Substitutions in a nanobody against a Magnetococcales anti-anti-sigma factor

The target was an anti-anti-sigma factor from a Magnetococcales bacterium.

Target sequence: MIKLNEQGNGSYEIVLSKSFDFENLNDFKTYLQKVTEDKAKQLSINFGQVEYIDSSALGMLMLAKHETDMSHCELRLCNVKNGHAKDVLHLVKFNQLFTIQES

Starting nanobody, numbered sequentially along the chain: QVQLVESGGGLVQPGGSLRLSCAASGFTFSSALMNWYRQVPGQGLEWVTSILSSGFPNYADSVKGRFTVSRDNPKSTVSLQMNSLKPEDTGVYYCMAILFTRPITQHWGQGTQVTVSS

Co-folded model of the target and the binder:
């Protein structure tokens, strides 16, 4: 289950689960809406536990980019480690669209 | 069995346009990530563009503003409109599908030749 953390000073973090897929869509949209409604300055999406992503995950990341761009919120993908998720992000060239902090 | 068949390549002068098409079969097209790659003489395989199942496109810097990718999910086709073509765009263009199986799989077409020459 994915989680939203308020980190203070206008910073938020969405902590992703082991599988980041279609089943996370409703929670992800809800968290993203709160982040933008609160006028967050920074949003981090934490991939530290992620082992699998699907096509819906890519769509959710694009939604986050659009919404944070519109609200002038800095978006980062963090704790992206070697494995399936990193390989997919690089294969689709999301490393050119997103600020990715790899571990 | 997955099949990807590219068409629409040819010889064109610099500044010209071509439209490539990729006909897909043997998989759920609407859920696949579709891509165009090219093999440029003397350079390895180069990514050109991707289009998500939602229709959201992403482009290599070298083609932004000149190339437009689109998909028609009901017809299981991906198209690449190439405008303002340059000699450095010469190569064999491949359609590639990423299927989100476990593990993911990649499937390639046979390619179509694009030659930009005066």
């Amino acid at each position: 289950m994915i989680k939203l953390n308020e980190q203070g000073n206008g910073s938020y973090e969405i902590v992703l689960s082991k599988s980041f897929d279609f089943e996370n869509l409703n929670d992800f949209k809800t968290y993203l809406q709160k982040v933008t409604e609160d006028k967050a300055k920074q949003l981090s999406i934490n991939f530290g536990q992620v082992e699998y992503i699907d096509s819906s995950a890519l769509g959710m990341l694009m939604l986050a980019k659009h919404e944070t761009d519109m609200s002038h919120c800095e978006l980062r993908l963090c704790n992206v480690k070697n494995g399936h998720a990193k390989d997919v992000l690089h294969l689709v060239k999301f490393n050119q669209l997103f600020t990715i902090q790899e571990s | 069995q997955v099949q990807l068949v590219e068409s629409g390549g040819g010889l064109v002068q610099p500044g010209g346009s071509l439209r490539l098409s990729c006909a897909a079969s043997g998989f759920t097209f609407s859920s696949a990530l579709m891509n165009w790659y090219r093999q440029v003489p003397g350079q390895g395989l180069e990514w050109v563009t991707s289009i998500l199942s939602s229709g959201f496109p992403n482009y290599a810097d070298s083609v932004k503003g000149r190339f437009t990718v689109s998909r028609d999910n009901p017809k299981s086709t991906v198209s690449l409109q190439m405008n303002s073509l340059k000699p450095e765009d010469t190569g064999v263009y491949y359609c590639m599908a990423i299927l989100f199986t476990r593990p993911i799989t990649q499937h390639w077409g046979q390619g179509t030749q694009v030659t930009v020459s005066s």

Every structure and binding effect described here was predicted by computation, and none was measured.

1. The thing to know about N58L with I104D is that the pair was predicted to weaken the interaction with the target. In the starting binder, N58 in CDR2 rested against target L97, and I104 in CDR3 against target V88. The variant could not be placed reliably, so its contacts were unknown. A charged aspartate beside a valine is a plausible cost, but either substitution could have been responsible.

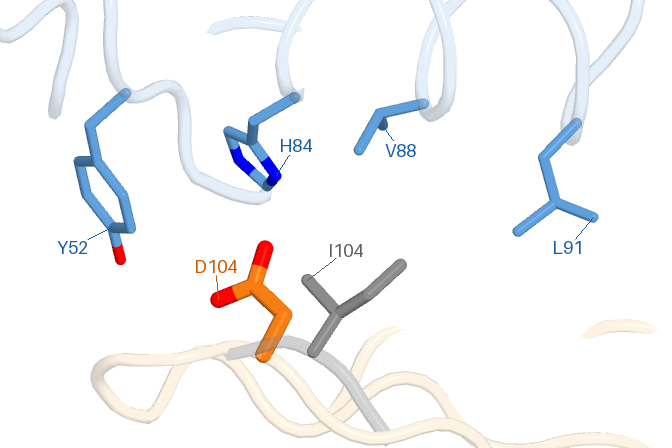
I104D near target H84, V88 and L91, with the old side chain in gray, the new one in orange and target residues in blue. Dashes in these pictures mark polar contacts in a single prediction; only those that persist from model to model count as bonds in the text.

2. F100Y with R102Q made predicted binding much weaker. Binder F100, in CDR3, had lain against target D54, S55, L58 and V88 while its backbone hydrogen-bonded to target Y52, which binder R102 also touched. No trustworthy model of the new complex emerged. Tyrosine's hydroxyl may have fitted poorly in that partly greasy site, though losing the long arginine could also have mattered.

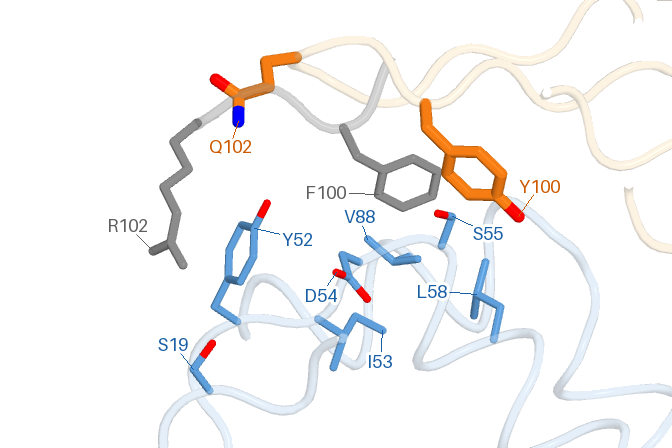
F100Y and R102Q with target Y52, D54, S55, L58 and V88.

3. The N58D variant was predicted to engage the target less strongly than the parent, still the starting design. Aspartate is nearly the same shape as asparagine, so the main change was a negative charge where the binder had met target L97. The variant's position was uncertain, but the result suggested that a carboxylate was unwelcome beside that leucine, even with target K93 nearby.

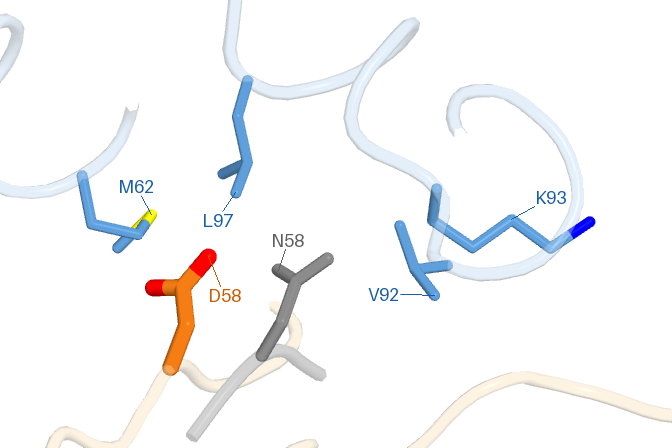
N58D with target M62, V92, K93 and L97.

4. Within the binder, the L52F change decreased predicted affinity for the target. The CDR2 leucine had nestled against target L58 and F94, and no dependable arrangement was found with phenylalanine in its place. Both side chains are hydrophobic, so the likelier problem was size or shape: a rigid ring may not have fitted where a branched chain did.

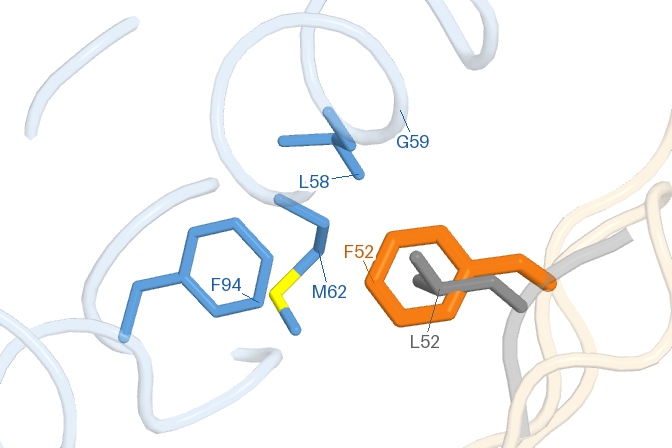
L52F with target L58, G59, M62 and F94.

5. When N58H and Q106R were applied to the binder, predicted binding went up. Histidine at binder position 58 kept the contact with target L97 and added one with target K93. In CDR3, R106 lay against target L91, as the glutamine had. The ring's wider reach offered a reasonable explanation, although the two substitutions were not separated. This variant became the parent.

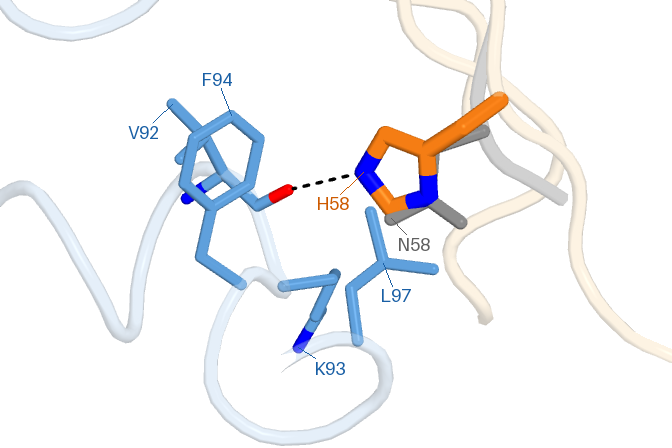
N58H with target V92, K93, F94 and L97.

6. With I98L and F100Y, predicted binding deteriorated sharply relative to the new parent. Binder I98, in CDR3, had touched target L91, while F100 occupied its site between target D54, S55, L58 and V88. The variant's placement was too uncertain to read. Tyrosine at position 100 had now appeared in two large losses with different partners, which cast suspicion on it without isolating it.

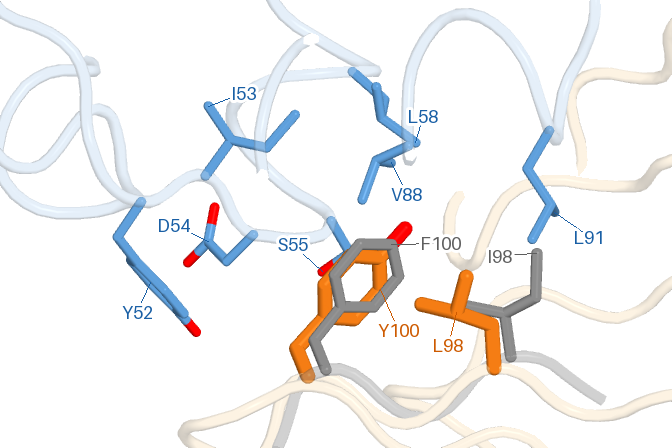
I98L and F100Y with target D54, S55, L58, V88 and L91.

7. The main point about S53G, F100L and R102P is that together they were predicted to weaken the interaction greatly. Binder S53 in CDR2 had only grazed target S55, but the other two substitutions removed the phenyl ring near target L58 and V88 and the arginine against target Y52. No reliable complex was obtained. Glycine loosens a backbone and proline restricts it, so altered loop shapes may have compounded the loss of side-chain contact.

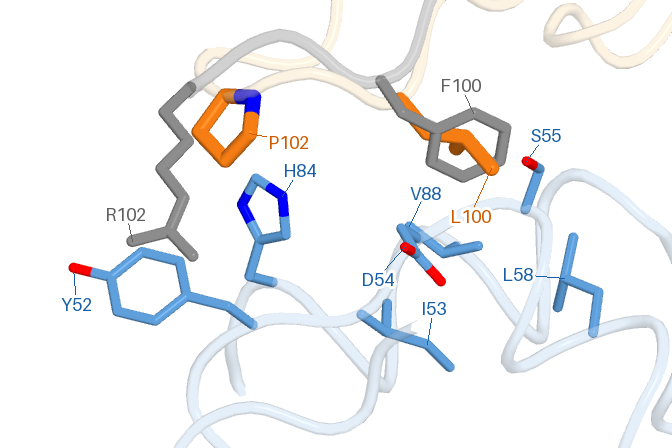
F100L and R102P with target Y52, D54, S55, L58 and V88.

8. L33V made predicted binding much stronger. The CDR1 leucine had pressed against target V92, whereas the shorter valine only brushed target V92 and L58. Less contact at this position did not itself explain the gain. One possibility is that the smaller side chain let the surrounding loops settle better: in this model, binder S31 made a backbone hydrogen bond to target S55, and binder H58 bonded to the backbone of target K93. V33 was carried forward in the new parent.

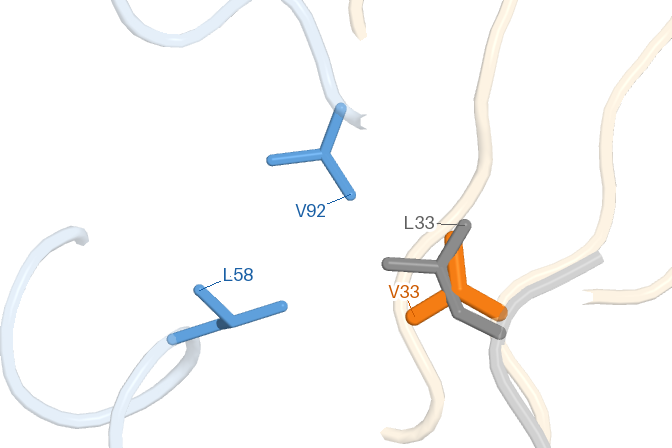
L33V with target L58 and V92.

9. The L52N variant was predicted to engage the target far less strongly than the parent. Leucine's snug contacts with target L58 and F94 gave way to glancing ones with target S55, L58 and G59. Binder H58 picked up a contact with target F94, evidently without making up the difference. Asparagine is close to leucine in size but polar, so alongside L52F this suggested that the position needed a nonpolar side chain without much bulk.

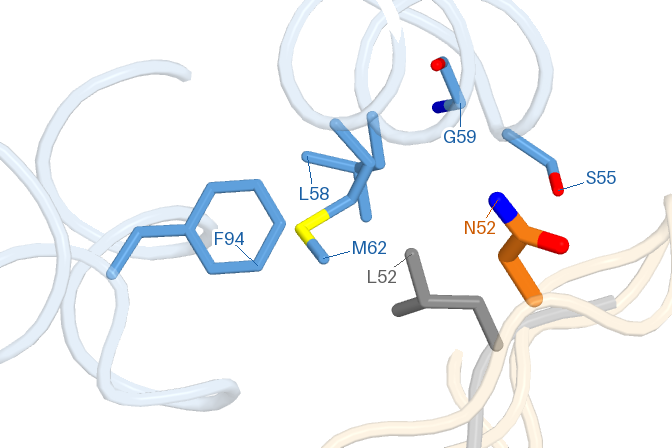
L52N with target S55, L58, G59, M62 and F94.

10. Within the binder, the combination of S31F, H58K and F100L greatly decreased predicted affinity. It altered all three CDRs at once: S31 had been bonded through its backbone to target S55, H58 had met target K93 and L97, and F100 had covered target L58, V88 and their neighbors. The new contacts could not be established. A lysine next to target K93 may have been repelled, but the added bulk at binder position 31 and the missing ring at 100 were also candidates.

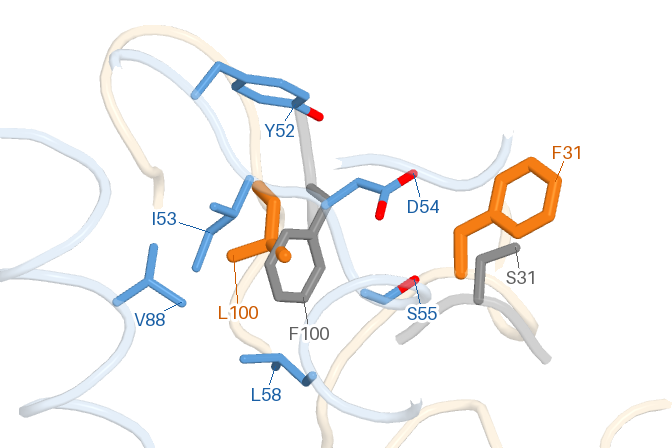
S31F and F100L with target D54, S55, L58 and V88.

11. When I98P and I104T were applied, predicted binding went down steeply. The two CDR3 isoleucines had provided hydrophobic contact with target L91 and V88, respectively, and the variant gave no credible docked structure. Proline removes a backbone hydrogen-bond donor and can distort a loop, while threonine is shorter and more polar than isoleucine. Either could have undermined the fit against this target helix.

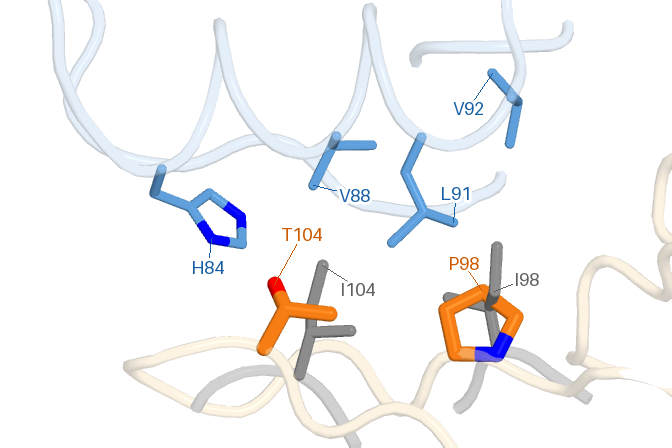
I98P and I104T with target H84, V88, L91 and V92.

12. With L52E, S53R and F100W, predicted binding deteriorated greatly relative to the parent. Glutamate put a charge where the binder had met target L58 and F94, arginine replaced a small serine at the edge of target S55, and tryptophan enlarged the ring beside target V88. The binding geometry was left unresolved. Given the result for L52N, the glutamate was a likely liability, so this variant said little about tryptophan itself.

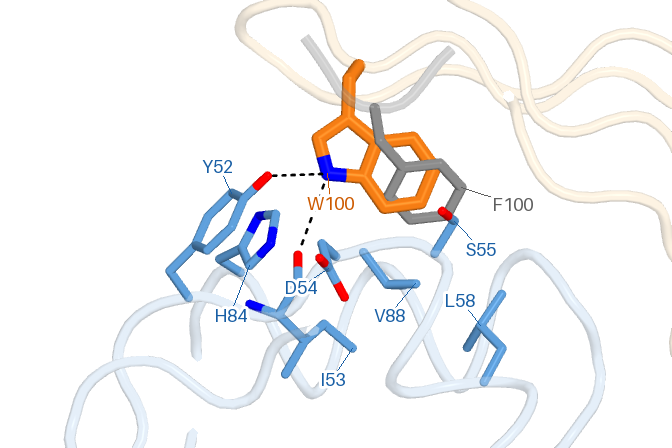
F100W with target D54, S55, L58 and V88.

13. What stood out about I98L was that it left the predicted interaction about the same. Leucine touched target L91 just as isoleucine had, and binder F100 regained a backbone hydrogen bond to target Y52 that the parent lacked, with no clear benefit. Either branched hydrophobe seemed to serve here, which pointed further toward F100Y as the cause of the loss in variant 6. The parent kept I98.

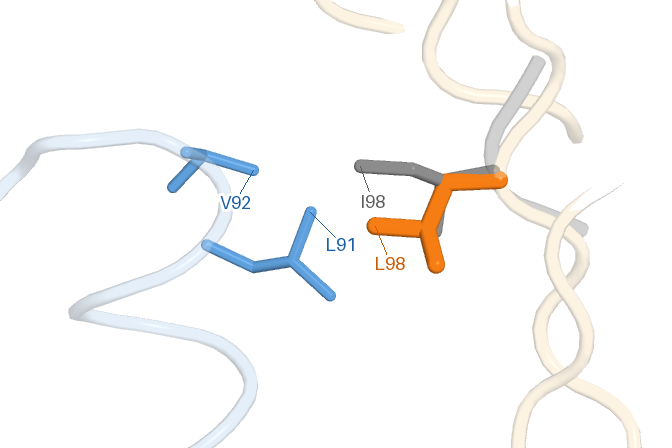
I98L with target L91 and V92.

14. L52E, I98T and R106Y together made predicted binding much weaker. Binder I98 and R106 had both leaned on target L91, and binder L52 on target L58 and F94. Where the variant sat could not be determined with confidence. Two hydrophobic contacts had been handed to charged or polar side chains, a plausible reason for the decline that left the effect of tyrosine at 106 unknown.

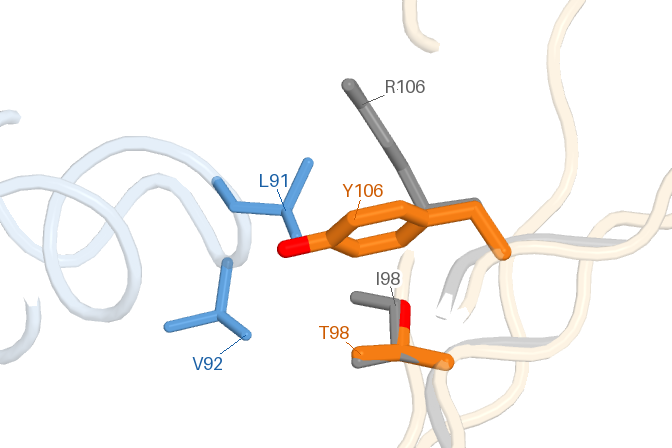
I98T and R106Y with target L91 and V92, the variant laid onto the earlier design's pose.

15. The H58N and F100L variant was predicted to engage the target less strongly than the parent. Back at binder position 58, asparagine kept target L97 but lost both the contact and the hydrogen bond with target K93. Binder L100 still met target D54, S55 and V88 and made a backbone hydrogen bond to target Y52, yet no longer reached target L58. Elsewhere, binder V33 moved closer to target V92, and binder S31 lost its bond to target S55. Both smaller side chains covered less of the target, so both may have contributed.

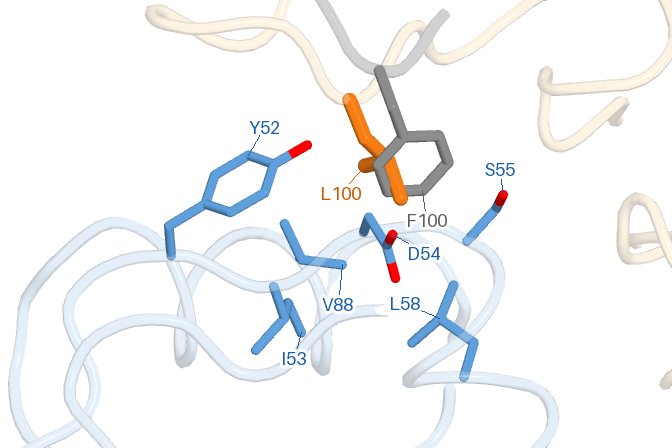
F100L with target Y52, D54, S55, L58 and V88.

16. Within the binder, the combination of L52V, F56L and H58Y increased predicted affinity. Binder V52 now touched target M62 in place of target L58 and F94, and binder L56 kept the M62 contact that phenylalanine had made. Binder Y58 spread across target M62, V92, F94 and L97 and hydrogen-bonded to the backbone of V92, giving up histidine's contacts with K93. Framework residue W47 gained target Q96, while binder I104 lost target V88. The two smaller CDR2 residues may have made room for the tyrosine, though no substitution could be credited alone. All three were kept.

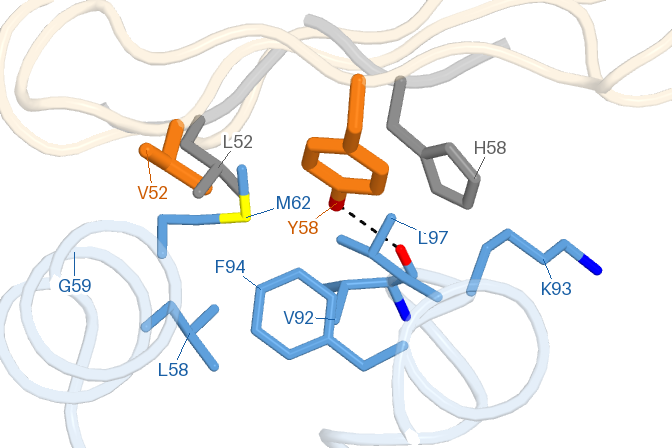
L52V and H58Y with target L58, M62, V92, F94 and L97.

That last variant was the best design overall, with far stronger predicted binding than the start and a confidently modelled interface. It carried L33V, L52V, F56L, N58Y and Q106R.

Final sequence: QVQLVESGGGLVQPGGSLRLSCAASGFTFSSAVMNWYRQVPGQGLEWVTSIVSSGLPYYADSVKGRFTVSRDNPKSTVSLQMNSLKPEDTGVYYCMAILFTRPITRHWGQGTQVTVSS

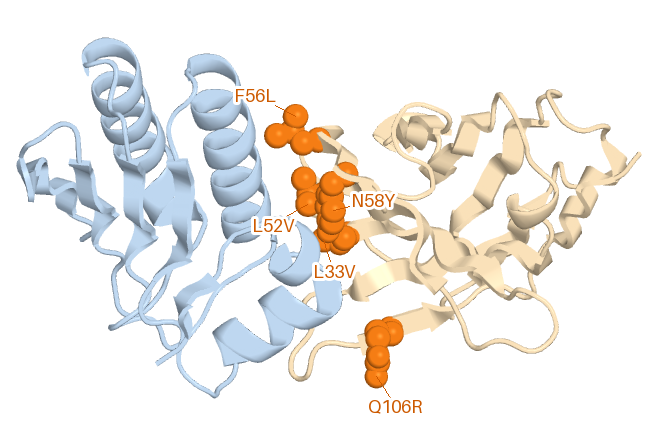
The whole final complex, with the target in pale blue, the binder in pale orange and side chains that differ from the start as orange spheres.

For this target, the predictions favored a binder that covers a mostly hydrophobic, helical surface with carefully sized side chains. In CDR2, they favored an aromatic at position 58, with tyrosine spanning target M62, V92, F94 and L97, accompanied by compact aliphatic residues at 52 and 56 against target M62. In CDR1, valine was much preferred to leucine at 33, and S31 supplied a backbone hydrogen bond to target S55.

In CDR3, the predictions favored keeping F100 against target D54, S55, L58 and V88. Every variant that replaced it fared worse, though each carried other substitutions too. Isoleucine or leucine suited binder position 98, meeting target L91 alongside binder R106, while binder I104 ended up against target H84. The framework contributed as well, with Y37 and W47 against target K93 and W47 also reaching target Q96.

The clearest things to avoid, according to the predictions, were a polar or bulky residue at binder position 52 and aspartate at 58. Prolines in CDR3 and polar replacements at 98 or 104 also looked unfavorable, on the weaker evidence of combined substitutions.